The target is a sporulation protein from a Myxococcales bacterium.

Target sequence: MGFSEKMRESLGAEGARVRVVAPEGTVPRGQTTTASVTITGGTREATIDALIVRVVEADRYWVRSFDGARVEEADAQALTNRSGLTAGWDRQPVLEQRLELSQVIPPGSEHSLTIDVPVPTDCKATSVCCSHTLNVQADIKGQIDPAGNARINLA

Starting nanobody, numbered sequentially along the chain: QVQLQESGGGLVQAGGSLRLSCAASGNTFSILGMGWYRQAPGKEREFVAGIDDDGSTDYADSVKGRFTISRDNAKNTVYLQMNSLKPEDTAVYYCAVVEPDPFNPGKLIAYWGQGTQVTVSS

Structure prediction before any mutation:
Amino acid sequence: MGFSEKMRESLGAEGARVRVVAPEGTVPRGQTTTASVTITGGTREATIDALIVRVVEADRYWVRSFDGARVEEADAQALTNRSGLTAGWDRQPVLEQRLELSQVIPPGSEHSLTIDVPVPTDCKATSVCCSHTLNVQADIKGQIDPAGNARINLA
Amino acid sequence: QVQLQESGGGLVQAGGSLRLSCAASGNTFSILGMGWYRQAPGKEREFVAGIDDDGSTDYADSVKGRFTISRDNAKNTVYLQMNSLKPEDTAVYYCAVVEPDPFNPGKLIAYWGQGTQVTVSS
């Protein structure tokens, strides 16, 4: 079975959606900040068992178009001519936490909450070559989990 | 981490055509599946069409032969060409994408768009 059939069967029955709003400005590494999460119900009642909260760090590298070779950020910065390079991003979670919830979401309803986001000390600061995303995934039994995300700036 | 923006909805006469677009941004992983769902007033959201990363498609029976789904992987964009539109096609059309959880192999995550209105008049 292809993924399109799985989408047809799983998503259409429940359809809950997640939206995330990250804090404004920069967040110092090592501090706990907060974010807003809004969950919008679909056509059926859903029970959210948990929220899976991640901060994802993405480090830039480059791909050379004519041969597909990977060029690291530092090596790309040493080049006189960087035409023909396309950016790529290596991603890793620098925070992952599961927040148990057991929240019932009626059809068509909206539920908002504030979550704590403890930013680790040993990740990188956000820059042009290192980005950070706050991702929130709702664990809903019996369907493909919906998720939302927002940029977050770490200092 | 995918953000979706639908466009192309509007008002059209029966028998007419519309082309919907949904651009997925912020994604550096392969999107495994993209699709369209719709919800008419007072009805449940229903599947319209889906397309996998290998180009395989699936359609709801009510739109088969009239609607064509396609994707441009370079732009992470899915399209829905809707021909021979009927009043019963009137609905809010939602884009959805599915990608693997990069941190939990075997688990899938879905992202949904905000929807675009399609209205077909008699």

All structures and binding outcomes here are computed predictions rather than measurements.

The first variant changes Y to F at position 111, in the binder's CDR3, where the tyrosine hydrogen-bonds to target N135 and lies against A147. If we introduce this mutation, we see much looser predicted binding than for the starting design, which remains the template. The variant has no reliably modelled placement on the target. Phenylalanine keeps the ring and lacks only the hydroxyl, so the bond to N135 is probably important.

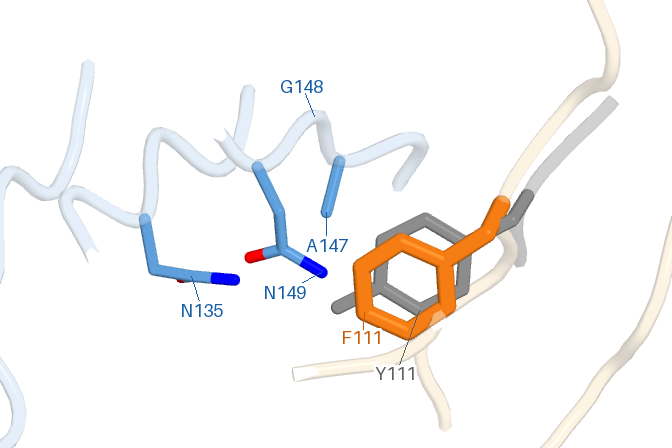
Y to F at position 111, with the old side chain in gray, the new one in orange and target N135, A147, G148 and N149 in blue. Only one of the repeated predictions is pictured each time, with dashes for its possible hydrogen bonds; a bond that most other predictions lack is treated as absent in the text.

The next variant combines T to E at position 28 in CDR1 with D to G at position 52 in CDR2. T28 only grazes target R91, while D52 rests on target F3 and hydrogen-bonds to its backbone. The pair seems to help predicted binding, and both mutations enter the template. E28 now lies against R91, G52 makes only faint contact with F3 and S4, and binder L108 gains a backbone hydrogen bond with target D145. A longer, acidic side chain plausibly suits the arginine, and glycine may leave room for the target helix, but neither mutation is tested alone.

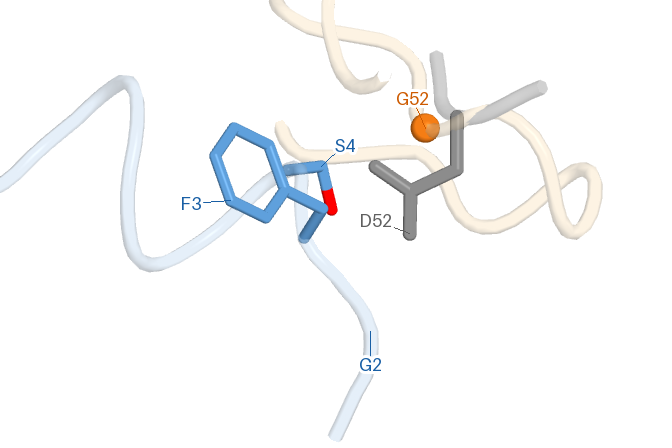
D to G at position 52, with target G2, F3 and S4.

D to S at position 54 in CDR2 is paired with F to H at position 103 in CDR3. D54 brushes target G2 and F3, whereas F103 sits on a strand surface formed by target R54, V56, R91, Q92 and P93. Predicted binding shows a large loss relative to the template, which is retained. S54 has no stable contact, H103 keeps only R54 and P93, and binder Q1 shifts off target V56 and T133. The smaller, more polar ring probably covers this surface less well, although the serine may also contribute.

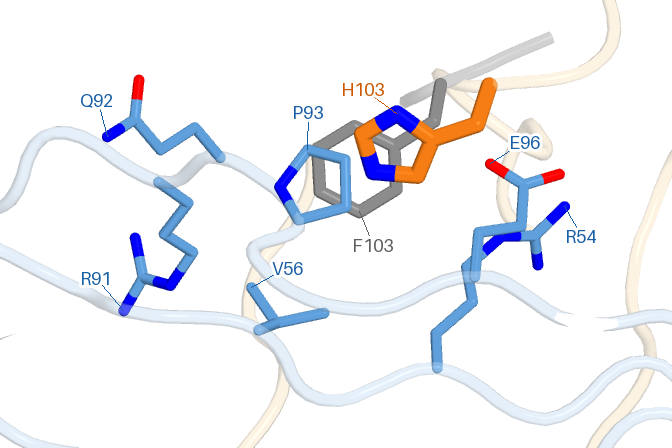
F to H at position 103, with target R54, V56, R91, Q92, P93 and E96.

Y to G at position 111 removes the side chain that bonds to target N135 and covers A147. This mutation sharply lowers predicted affinity and is not kept. As with phenylalanine, no dependable complex emerges. Both replacements lack the hydroxyl, which supports a role for the N135 bond, and glycine also gives up the ring and makes the backbone more flexible.

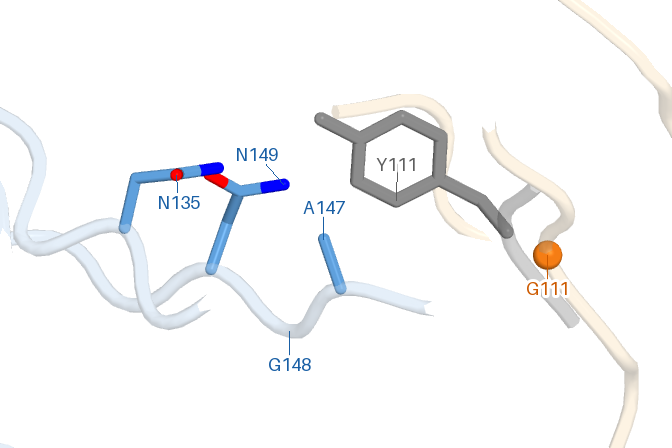
Y to G at position 111, with target N135, A147, G148 and N149.

The neighboring CDR3 residue is changed from A to P at position 110. A110 touches target L11, and its backbone hydrogen-bonds to the backbone of target D145 and A147. In predicted binding, the variant falls far below the template and is dropped. Its position on the target is uncertain. Proline has no amide hydrogen to donate and restricts the backbone, so it probably prevents CDR3 from pairing with the target strand.

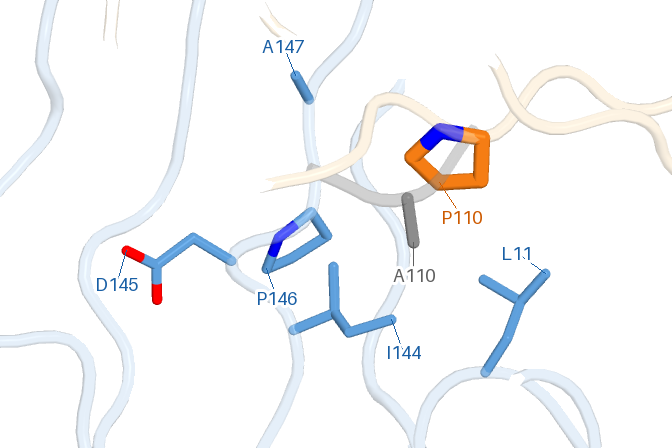
A to P at position 110, with target L11, I144, D145, P146 and A147.

Y to F at position 59 alters a CDR2 residue that hydrogen-bonds to target R8 through its own backbone. With this mutation introduced, predicted binding holds about steady, and the template keeps its tyrosine. F59 makes the same bond, which likely explains why the hydroxyl is dispensable here. Elsewhere, binder Q1 gains a hydrogen bond to target N135, while binder L108 and A110 lose their links to target D145 and L11, respectively.

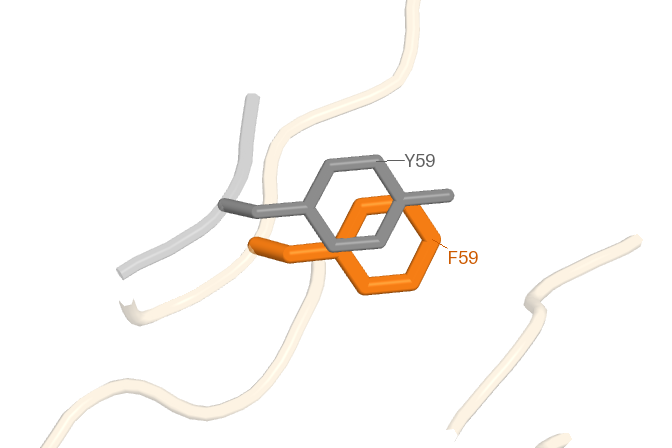
Y to F at position 59, with no target residue near enough to be drawn.

L to Q at position 108 affects a CDR3 residue that nestles against target F3, K6 and I144 and shares a backbone hydrogen bond with D145. The mutation seems to hurt predicted binding, so leucine stays. Q108 only skims I144 and D145. Salt bridges also disappear, from binder D101 to target R54 and from binder K107 to target D139 and D145. A polar amide probably suits this largely hydrophobic site poorly, and the surrounding loop may loosen as a result.

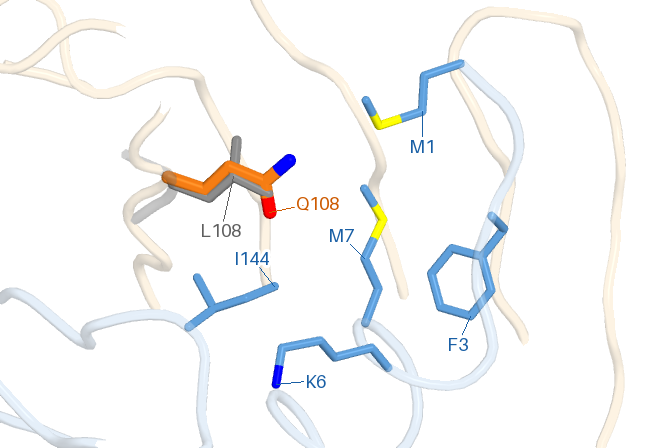
L to Q at position 108, with target M1, F3, K6, M7 and I144.

G to Y at position 33 places a ring in CDR1, where the glycine has only marginal contact with target F3 and M7. The result for predicted binding is a gain over the template, and Y33 is carried forward. The tyrosine lies along the target helix, against S4, M7, R8 and L11. In CDR2, G50 gains a backbone hydrogen bond to target S4, and D54 and D58 meet target F3 and E5, respectively, although framework Y37 loses its bond to the target M7 backbone. The ring probably fills space that glycine leaves empty, burying the helix's methionine and leucine.

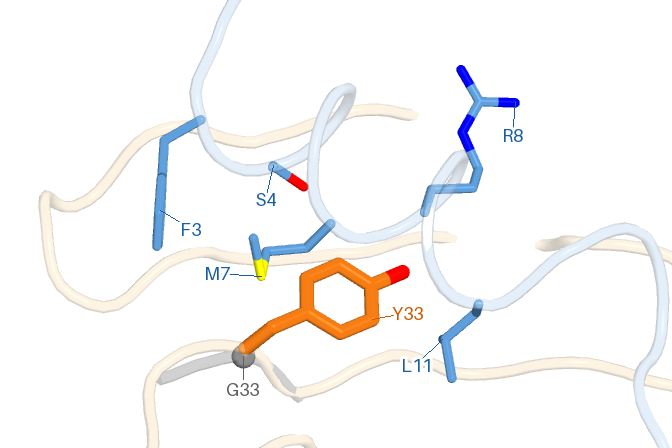
G to Y at position 33, with target F3, S4, M7, R8 and L11.

L to V at position 108 shortens a side chain that, in the new template, contacts target M7 and I144. This lowers predicted affinity, and the mutation is discarded. V108 retains I144 but no longer reaches M7. Binder E28 and D101 lose their salt bridges to target R91 and R54, and binder F103 slips off R91. Taken with the glutamine variant, this suggests that the site needs both the hydrophobicity and the reach of leucine.

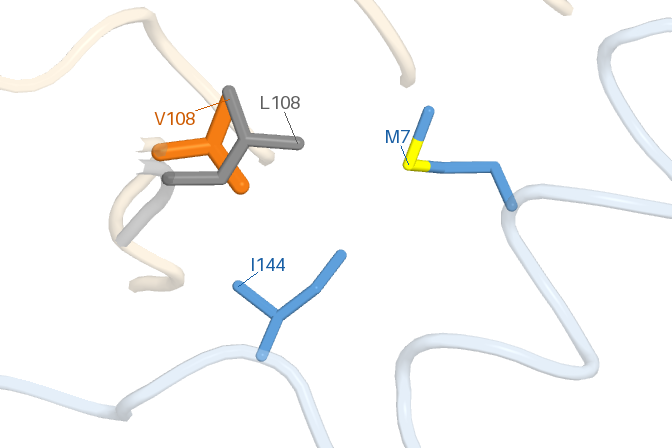
L to V at position 108, with target M7 and I144.

D to F at position 101 replaces a CDR3 aspartate that forms a salt bridge with target R54. The variant is predicted to underperform the template, which is unchanged. F101 rests against R54, and the bridge between binder E28 and target R91 is also lost. An aromatic ring can lie against arginine, but here that apparently does not make up for the charge pairing.

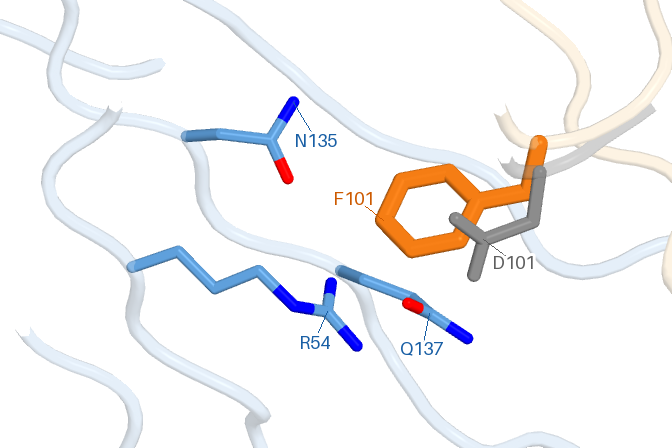
D to F at position 101, with target R54, N135 and Q137.

Another variant combines L to R at position 32 in CDR1 with F to R at position 103. L32 contacts target F3, and F103 covers the patch around target V56 and P93. If we introduce both, modelled binding is much looser, and neither is kept. R32 finds no lasting partner, and R103 leaves the patch for a salt bridge with target E96. Binder K107 gains a bridge to target D139, but binder E28, Y33 and G50 lose interactions with target R91, R8 and S4, respectively. The new charge pairs probably cannot replace the hydrophobic packing, though the loss cannot be divided between the mutations.

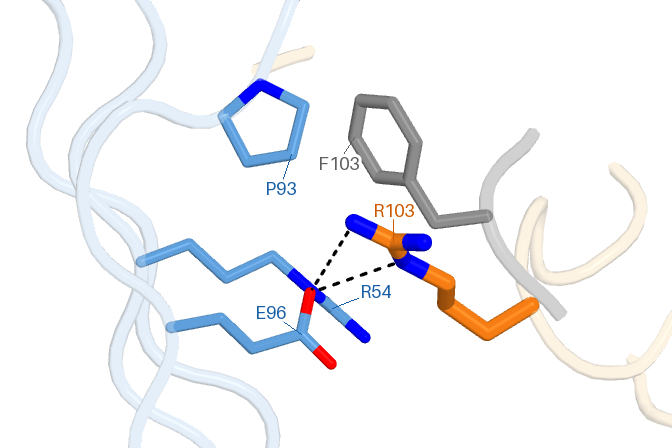
F to R at position 103, with the template laid onto the variant's pose, beside target R54, P93 and E96.

E to I at position 28 is tested with I to K at position 109 in CDR3. E28 lies against target R91 and forms a salt bridge with it, while I109 contacts target Q137. The combination seems to hurt predicted binding severely, and the template stands. No trustworthy arrangement of the complex is obtained. Isoleucine cannot pair with R91, and lysine brings a positive charge near target R54, so either could be responsible.

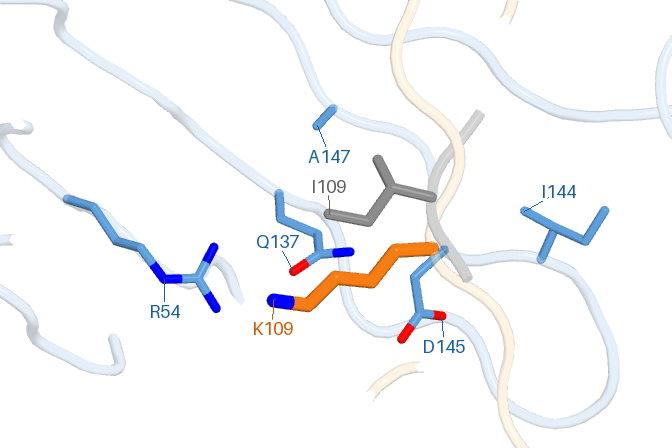
I to K at position 109, with target R54, Q137, I144, D145 and A147.

E to I at position 28 is next combined with A to P at position 110. The original residues provide the salt bridge to target R91 and the backbone pairing with target D145 and A147. The predicted result is a large loss relative to the template, and both mutations are dropped. The binding mode is again unresolved. Proline alone has this effect on an earlier template, so it is probably sufficient here, and little can be inferred about I28.

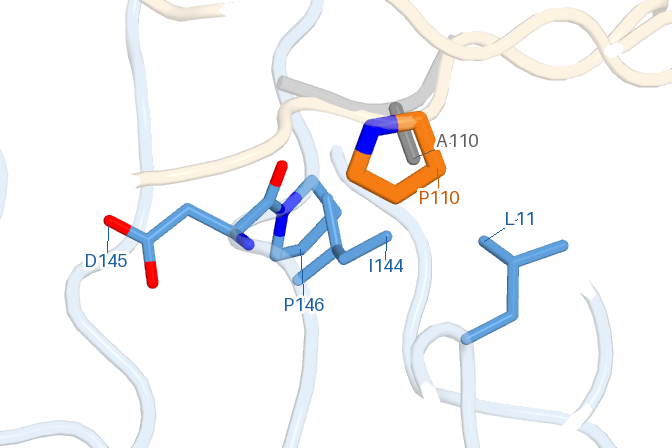
A to P at position 110, with the variant laid onto the template's pose, beside target L11, I144, D145 and P146.

F to E at position 103, made alone, replaces the ring that contacts target R54, V56, R91, Q92 and P93. It greatly lowers predicted affinity, and phenylalanine is retained. E103 loses that packing and sits near the like charge of target E96, while the salt bridges from binder D101 to target R54 and from binder E28 to target R91 disappear. Repulsion may contribute, but variants carrying histidine or arginine here also fare badly, so loss of the hydrophobic ring is the likelier common cause.

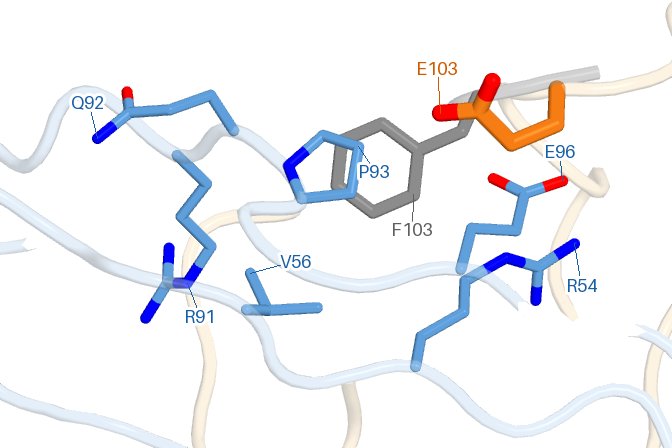
F to E at position 103, with target R54, V56, R91, Q92, P93 and E96.

In CDR2, S to D at position 56 accompanies T to R at position 57. S56 hydrogen-bonds to the backbone of target S4, which T57 scarcely reaches. The pair roughly matches the template in predicted binding and is not adopted. D56 contacts target G2 and S4 and hydrogen-bonds to the backbone of F3 and S4, while R57 stays peripheral. Aspartate suits the exposed amides at the start of a helix, but it may simply take over the serine's role. Framework R45 also loses its bond to the target G15 backbone.

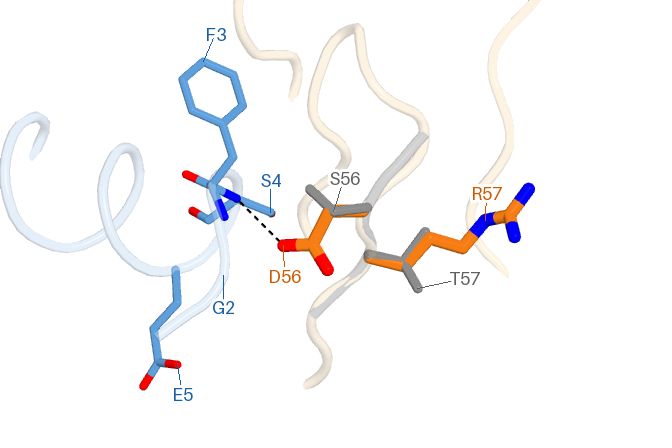
S to D at position 56 and T to R at position 57, with target G2, F3, S4 and E5.

G to Y at position 50 in CDR2 is combined with L to F at position 108. The G50 backbone hydrogen-bonds to target S4, and L108 contacts target M7 and I144. Introducing both gives looser predicted binding, so the template is kept. Y50 touches and hydrogen-bonds to S4, while F108 contacts target F3 in place of M7 and I144. Binder Y33 and D54 lose their contacts with target S4 and F3, respectively. The added rings may crowd the helix, although their separate effects are unknown.

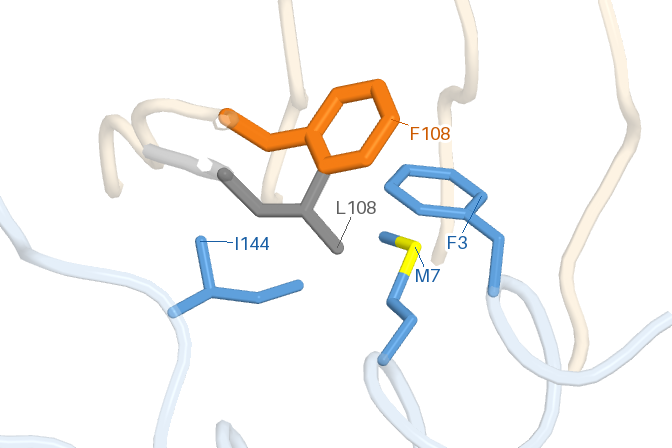
L to F at position 108, with target F3, M7 and I144.

The best design overall carries T to E at position 28, G to Y at position 33 and D to G at position 52. It is predicted to bind far better than the starting nanobody, with moderate confidence in the modelled interface.

Final sequence: QVQLQESGGGLVQAGGSLRLSCAASGNEFSILYMGWYRQAPGKEREFVAGIGDDGSTDYADSVKGRFTISRDNAKNTVYLQMNSLKPEDTAVYYCAVVEPDPFNPGKLIAYWGQGTQVTVSS

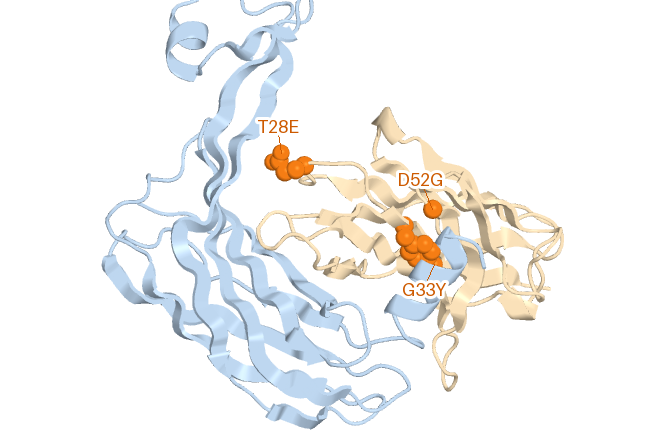
The whole final complex, with the target in pale blue, the binder in pale orange and the side chains that differ from the start as orange spheres.

The predictions favor a binder that covers both the target's N-terminal helix and its neighboring strands. On the helix, they favor tyrosine over glycine at binder position 33, against target M7 and L11, and leucine at 108, spanning target M7 and I144. On the strands, they favor a backbone at binder position 110 that can pair with target D145 and A147, tyrosine at 111 to bond with target N135, phenylalanine at 103 on the patch around target V56 and P93, and aspartate at 101 opposite target R54. Glutamate at binder position 28, facing target R91, and glycine at 52 are supported only as a pair, while positions 56, 57 and 59 tolerate the changes tried. The predictions argue against proline at 110, loss of the hydroxyl at 111, polar or charged residues at 103, a shorter or polar side chain at 108, and trading the charge at 101 for a ring.